# Side-chain changes in a minibinder against a bacterial anti-anti-sigma factor

The helical site on this bacterial anti-anti-sigma factor posed a mixed chemical problem. Exposed leucines lay among hydroxyl-bearing and charged side chains, so a partner had to cover nonpolar surface while compensating any polar groups that it shielded from water.

The target sequence was: MAIPMFSIEKAGDIAIIIPSPTAEKMAEELMLTATDLVLDPLDKMKPSGLIFDLSEVDYVGSLFLGFLLRCHKRVKKHGCEVVIAGASPNARELLHLTGLDTLWPIYNDRKEAIAALNSD

The starting minibinder, of 66 residues, was: MDELEEEYERILKIMLKRFKKSPEKSNEEIEKIIKDIAKALFEDEEEENGKSPYEIFIEKIKKYLQ

Modelled complex:
Amino acid sequence: MAIPMFSIEKAGDIAIIIPSPTAEKMAEELMLTATDLVLDPLDKMKPSGLIFDLSEVDYVGSLFLGFLLRCHKRVKKHGCEVVIAGASPNARELLHLTGLDTLWPIYNDRKEAIAALNSD
Amino acid sequence: MDELEEEYERILKIMLKRFKKSPEKSNEEIEKIIKDIAKALFEDEEEENGKSPYEIFIEKIKKYLQ
Repeated sequence: MAIPMFSIEKAGDIAIIIPSPTAEKMAEELMLTATDLVLDPLDKMKPSGLIFDLSEVDYVGSLFLGFLLRCHKRVKKHGCEVVIAGASPNARELLHLTGLDTLWPIYNDRKEAIAALNSD
Repeated sequence: MDELEEEYERILKIMLKRFKKSPEKSNEEIEKIIKDIAKALFEDEEEENGKSPYEIFIEKIKKYLQ
């Protein structure tokens, strides 16, 4: 039985990864398996931009941030710009504590993130 | 200085500095966060001297947190 943890949408050359609430509480082994399922499509797509749309989750843990980092590492091989959209106050707090807010610009929603990626 | 690995080391240093200023998290909670992030950053790196870059980094952090 597969549990839907992530959906991937496309806006032109921009990939949008939308984690679902079930992704917040996944065990490490399941998270690593789900990571592989996302990484292969990203490798084939080679997007110019990647948005992590966090609007469906309220809380993020460090295991979840590890997933985002694995995606980031994969797409940076071809110069992809990576940003966050829709991060809750709880998500912003952990992004700040981990320093990942210096790696990923954070936008209020995917519309703003798309506009930013398309402007340059 | 623009290498991806140097960027990740910068982020880890920022994380350590910011955790020192966040007294509400226990050392055990902080250690878990650091391990999860470092594992993601270094998991594909080859071992040096019988230890992976992840293991080397974790050893340094445990000493620092004591």

All structures and outcomes described here were computed predictions, and none was tested experimentally. The binder met the target mainly through its first two helices. Each round applied several changes to the working design, the best one so far, and they were carried forward only if predicted binding improved.

## Round 1: I33M/A40L

In binder helix 2, Ile33 rested against target Ser62, while Ala40 lay against target Gly66, Leu69 and Arg70 and hydrogen-bonded through its backbone to Lys73. Given I33M/A40L, the binder was predicted to bind worse.

Met33 kept its partner, but Leu40 reached target Leu32 and Leu63, and its backbone bond moved to Arg70. The binder shifted, separating its Ile37 from target Leu69, perhaps because leucine needed more room than the surface at Gly66 offered.

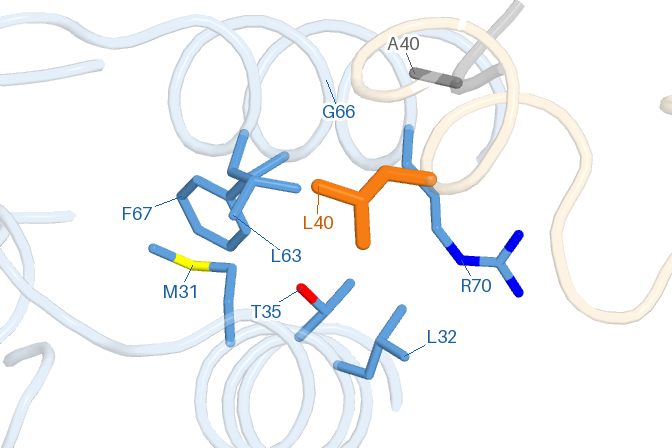
A40L is shown with the old side chain in gray, the new one in orange and target residues, including Leu32, Leu63, Gly66 and Arg70, in blue. Only one of the repeated predictions is pictured each time, with dashes for its possible hydrogen bonds; a bond that most other predictions lack is treated as absent in the text.

## Round 2: Y8D/D36S/L65R

Binder Tyr8 touched target His72 and Lys73, and binder Asp36 hydrogen-bonded to target Ser62 while touching Leu63. The binder's own Leu65 had no lasting target contact. In terms of predicted binding, Y8D/D36S/L65R was a step backward.

Asp8 formed a salt bridge with target Lys73 and Ser36 still bonded to target Ser62, but binder Ile37 lost target Leu65 and Leu69. The new polar contacts apparently did not repay the lost nonpolar packing.

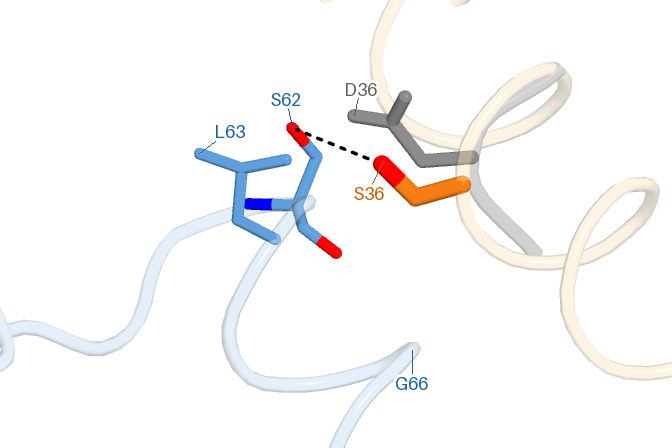
D36S is shown beside target Ser62, Leu63 and Gly66.

## Round 3: R10L/I14F/D36L

Binder Arg10 and Asp36 hydrogen-bonded to target Thr102 and Ser62, respectively, and binder Ile14 grazed target Gly99 and Thr102. When R10L/I14F/D36L was made, modelled binding became far worse.

The binder could not be placed reliably, leaving its new contacts unknown. Leucine side chains cannot form hydrogen bonds, a plausible cost, although the bulk of Phe14 may also have mattered.

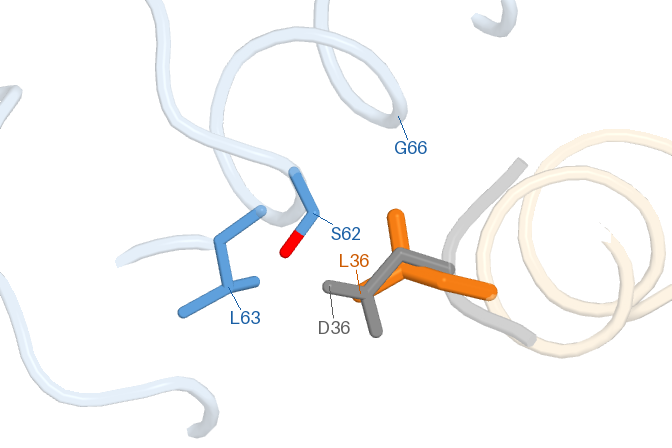
D36L is shown with target Ser62, Leu63 and Gly66.

## Round 4: I30K/F42L

In binder helix 2, Ile30 had no persistent target contact and Phe42 only brushed target Lys73. Adding I30K/F42L was expected to make binding tighter, and both changes entered the working design.

Neither new side chain engaged the target further. Elsewhere, binder Ile33 gained target Leu94 and binder Tyr8 lost target His72, an exchange that did not clearly explain the gain.

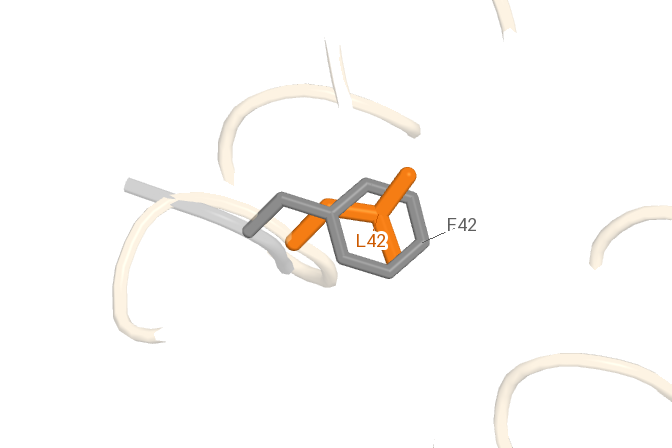
F42L is shown with no target residue near enough to be drawn.

## Round 5: I33M/A40S/D44A

Binder Ile33 now touched target Ser62 and Leu94, binder Ala40 sat against target Gly66 and Leu69, and the binder's loop residue Asp44 formed a salt bridge with target Lys73. Taken as a set, I33M/A40S/D44A appeared to disfavor predicted binding.

Met33 and Ser40 preserved their predecessors' contacts, whereas Ala44 had no steady partner. The missing salt bridge was the most visible explanation, though a hydroxyl beside target Leu69 may also have been costly.

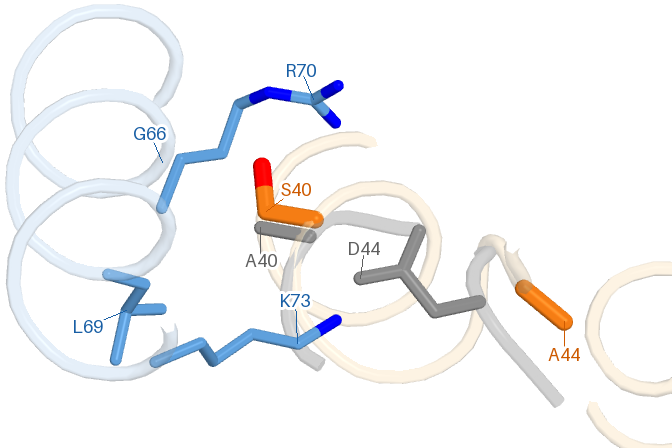
A40S/D44A is shown with target Gly66, Leu69, Arg70 and Lys73.

## Round 6: I11E/L41F/E43F

Binder Ile11 lay against target Leu100 and Leu103. Binder Leu41 covered target Leu69 and bonded through its backbone to Lys73, while binder Glu43 paired with target Arg70. With I11E/L41F/E43F, the binder was predicted to bind far worse.

Glu11 retained only target Leu103, Phe41 spread over target Gly66, Leu69, Arg70 and Lys73, and Phe43 turned to target Met31 and Leu32. Binder Glu7, Arg10 and Ile37 also lost contacts. A charge among leucines, added bulk and a broken salt bridge could each have contributed.

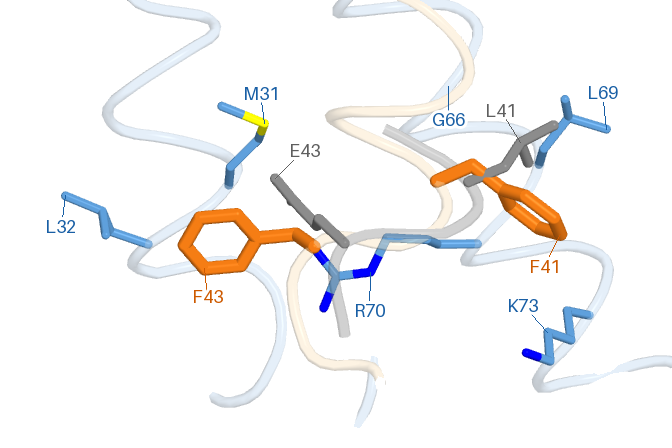
L41F/E43F is shown near target Met31, Leu32, Leu69, Arg70 and Lys73, with the old binder laid onto the new pose.

## Round 7: E24D/A40M/E43D

Binder Glu24 lay near the like charge of target Glu93, binder Ala40 faced target Gly66 and Leu69, and binder Glu43 bridged to target Arg70. For computed binding, E24D/A40M/E43D was a step back from the working design.

Asp24 had no stable contact, and Met40 left target Leu69 while reaching Met31, Leu32, Leu63 and Phe67. Asp43 scarcely reached target Arg70. Methionine was probably too long for its site, and aspartate too short for the salt bridge.

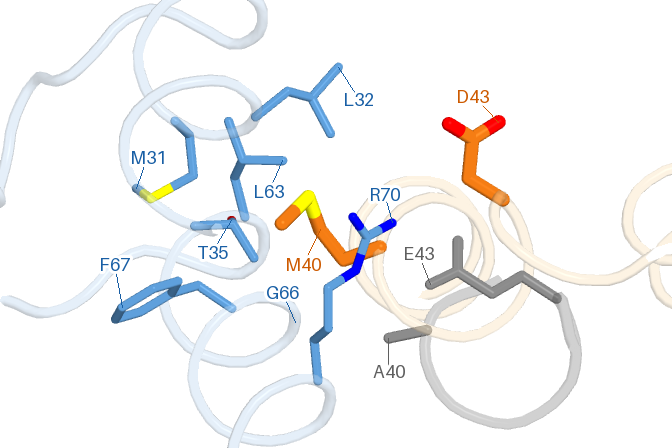
A40M/E43D is shown with target Met31, Leu32, Leu63, Gly66, Phe67 and Arg70.

## Round 8: K32M/I33L/E43M

Binder Lys32 skimmed target Ser62 and Leu63, binder Ile33 touched target Ser62 and Leu94, and binder Glu43 paired with target Arg70. Once K32M/I33L/E43M was made, predicted binding was far worse.

Met32 made no lasting contact, Leu33 kept only target Ser62, and Met43 hardly met target Arg70. The backbone bond from binder Ala40 to target Lys73 also disappeared. Losing the charge pair along with some packing may have loosened helix 2.

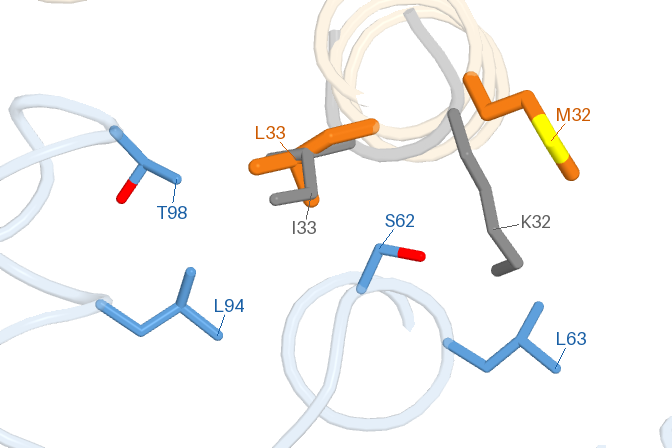
K32M/I33L is shown with target Ser62, Leu63, Leu94 and Thr98.

## Round 9: R10N/I11L/I33L

Binder Arg10 bonded to target Thr102, binder Ile11 met target Leu100 and Leu103, and binder Ile33 met target Ser62 and Leu94. Adding R10N/I11L/I33L was expected to weaken binding.

Leu33 kept its partners, but Asn10 lost the hydrogen bond and Leu11 traded target Leu103 for Gly99. This suggested a cost in helix 1, from shorter reach, altered branching or both.

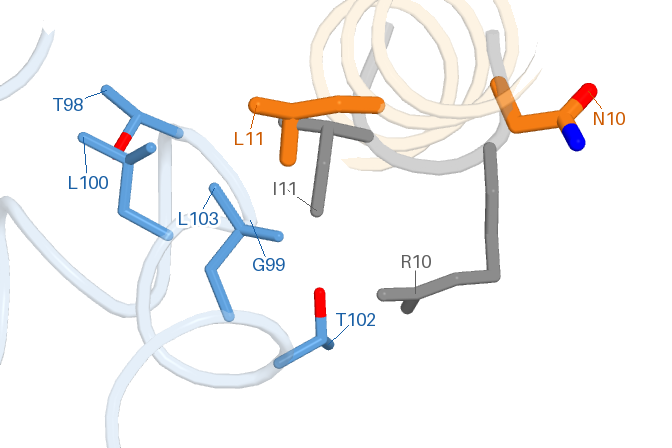
R10N/I11L is shown with target Gly99, Leu100, Thr102 and Leu103.

## Round 10: I11Q/R18L/L41S

Binder Arg18 hydrogen-bonded to target His96, lay against Leu97 and formed a salt bridge with Asp101. Binder Ile11 covered target Leu100 and Leu103, and binder Leu41 covered target Leu69. Taken together, I11Q/R18L/L41S appeared to disfavor modelled binding strongly.

No dependable arrangement of the complex emerged. The changes put polar groups where leucines had been covered and removed arginine's polar network, and either could have been responsible.

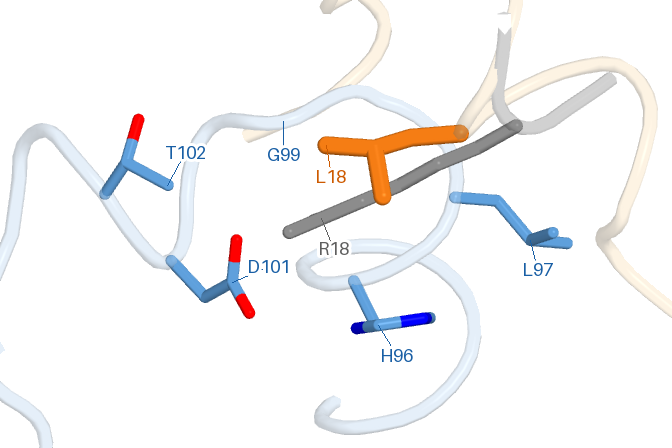
R18L is shown near target His96, Leu97 and Asp101, with the variant laid onto the earlier design's pose.

## Round 11: M15K/E43Q

Binder Met15 rested on target Thr98, and binder Glu43 paired with target Arg70. Given M15K/E43Q, the binder was predicted to bind far worse.

Its position on the target was too uncertain to assign contacts. Lysine may have brought a charge into a sheltered spot, while neutral glutamine could not sustain a salt bridge.

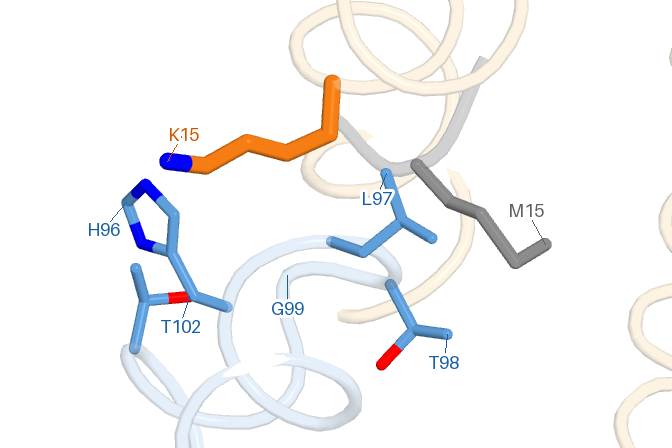
M15K is shown with target His96, Leu97, Thr98, Gly99 and Thr102.

## Round 12: I14S/A40W

Binder Ile14 touched target Thr102, and binder Ala40 lay against target Gly66 and Leu69. In terms of predicted binding, I14S/A40W was a large step backward.

Ser14 lost contact, and Trp40 left target Leu69 to spread across Met31, Leu63, Gly66, Phe67 and Arg70. Despite some new packing in helix 1, binder Arg10 and Arg18 lost hydrogen bonds to target Thr102 and His96. Accommodating the indole ring may have disturbed even distant parts of the interface.

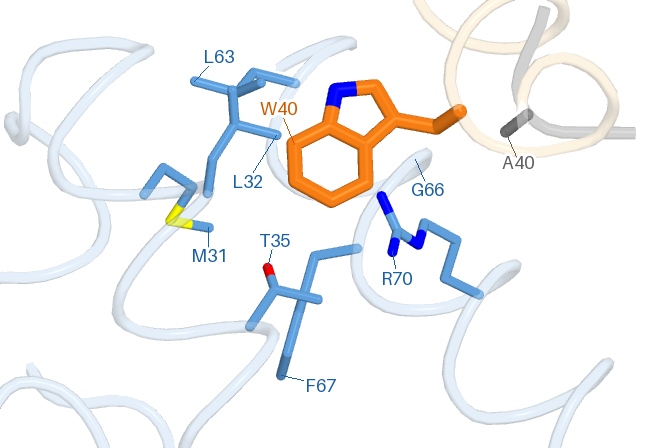
A40W is shown with target Met31, Leu63, Gly66, Phe67 and Arg70.

## Round 13: F19V/S22V/E46P

Binder Phe19 leaned on target Leu97. In the binder's loops, Ser22 grazed that same leucine and Glu46 had no regular partner. When F19V/S22V/E46P was made, the binder was predicted to bind better, and this became the working design.

Val19 still met target Leu97, Val22 only brushed it, and Pro46 stayed out of contact. Binder Asp36 gained a hydrogen bond to the backbone of target Leu63, while binder Ile33 lost target Leu94. A subtle reseating may have helped, but no single change could be credited.

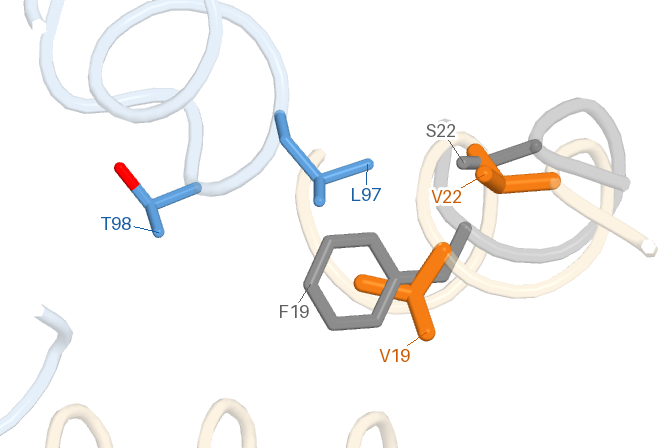
F19V/S22V is shown beside target Leu97 and Thr98.

## Round 14: L4M/K25L/I61A

Binder Lys25 lay against target Leu97, whereas binder Leu4 and Ile61 had no sustained target contact. Adding L4M/K25L/I61A was expected to tighten binding, and the changes were carried forward.

Met4 reached target Lys76, Leu25 only skimmed target Leu97, and Ala61 remained off the interface. Flexible methionine may have extended the packing of helix 1, although its effect was not isolated.

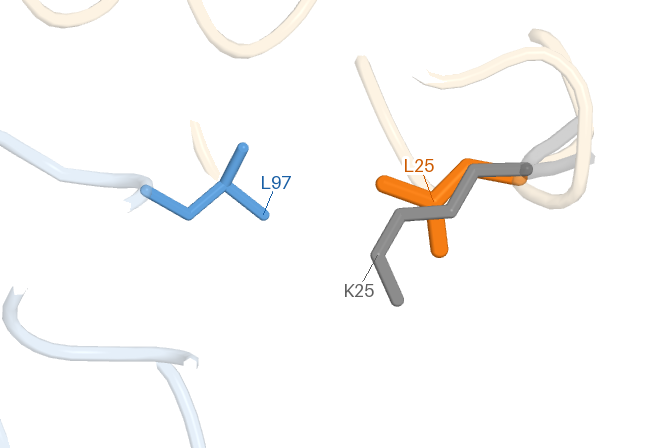
K25L is shown beside target Leu97.

## Round 15: I14E/A40Q

Binder Ile14 lightly touched target Gly99 and Thr102, and binder Ala40 still faced target Gly66 and Leu69. Taken as a pair, I14E/A40Q appeared to disfavor computed binding.

Glu14 found no steady partner, Gln40 lost target Leu69, and the salt bridge from binder Asp44 to target Lys73 broke. This was again consistent with limited room at binder position 40.

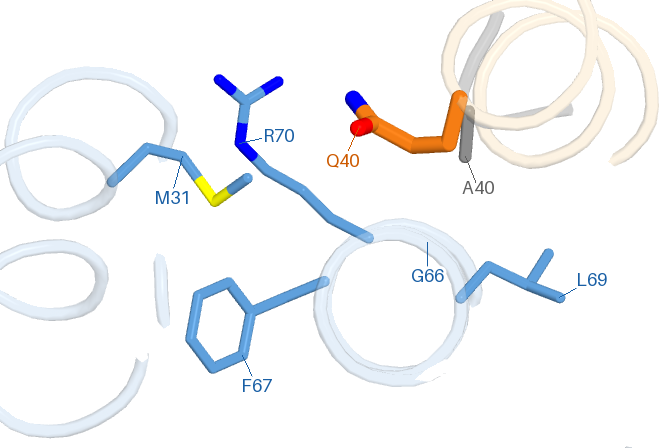
A40Q is shown with target Met31, Gly66, Phe67, Leu69 and Arg70.

## Round 16: K21A/E48V

Neither binder Lys21, in helix 1, nor binder Glu48, in a loop, touched the target consistently. With K21A/E48V, the binder was predicted to bind about as well as before, and the changes were not kept.

Ala21 and Val48 likewise lacked target contacts, which probably explained the indifference.

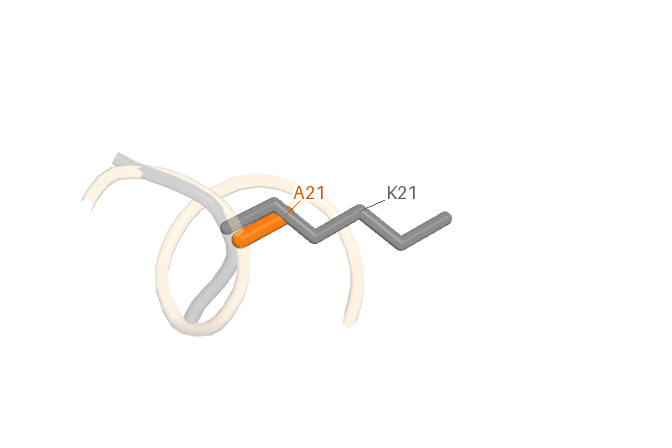
K21A is shown with no target residue close enough to be drawn.

## Round 17: E7Q/E47P/I56S

Binder Glu7 lay against target Leu103, while binder Glu47 and Ile56 had no stable target contact. For predicted binding, E7Q/E47P/I56S was neither a clear gain nor a clear loss, so the working design stood.

Gln7 preserved the contact, suggesting that it depended on shape more than charge. Pro47 and Ser56 remained unengaged.

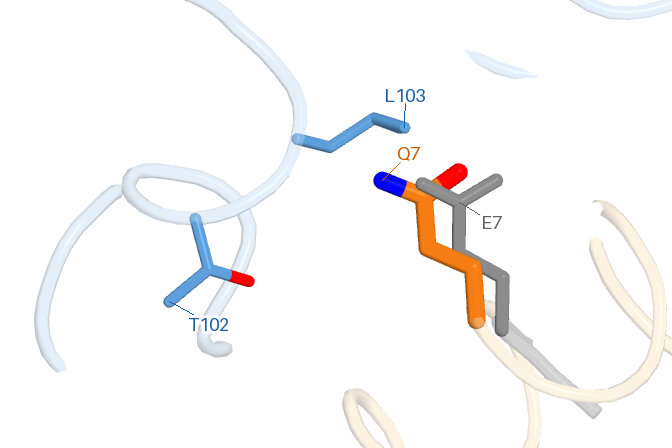
E7Q is shown beside target Thr102 and Leu103.

## The resulting design and the target's preferences

The best design arose in round 14 and carried L4M/F19V/S22V/K25L/I30K/F42L/E46P/I61A. It was predicted to bind far better than the start, with a confidently modelled interface.

Its sequence was: MDEMEEEYERILKIMLKRVKKVPELSNEEKEKIIKDIAKALLEDEPEENGKSPYEIFIEKAKKYLQ

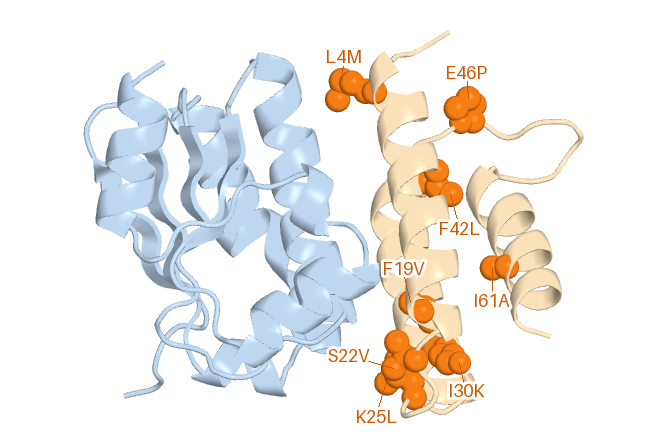
The whole final complex is shown with the target in pale blue, the binder in pale orange and side chains differing from the start as orange spheres.

Because changes always came in groups, preferences at single positions remained inferences. In binder helix 1, the predictions favored nonpolar side chains, with Ile11 against target Gly99 and Leu103, Met15 against target Thr98 and Val19 against target Leu97. Beside them, binder Arg18 supplied a long, positive hydrogen-bond donor for target His96 and Asp101. Binder Met4 and Tyr8 added packing against target Lys76 and Lys73, respectively.

In binder helix 2, they favored Ile33 against target Ser62, aliphatic Ile37 and Leu41 over target Leu69, and a small Ala40 opposite target Gly66. The binder's acidic residues completed this face, with Asp36 hydrogen-bonding to target Ser62 and the Leu63 backbone, and Glu43 and Asp44 pairing with target Arg70 and Lys73.

The predictions disfavored every set that enlarged binder Ala40, put polar groups at binder positions 11, 15 or 41, or replaced binder Arg10, Arg18, Ile33, Asp36, Glu43 or Asp44. They favored preserving this central pattern and seeking gains at its margins.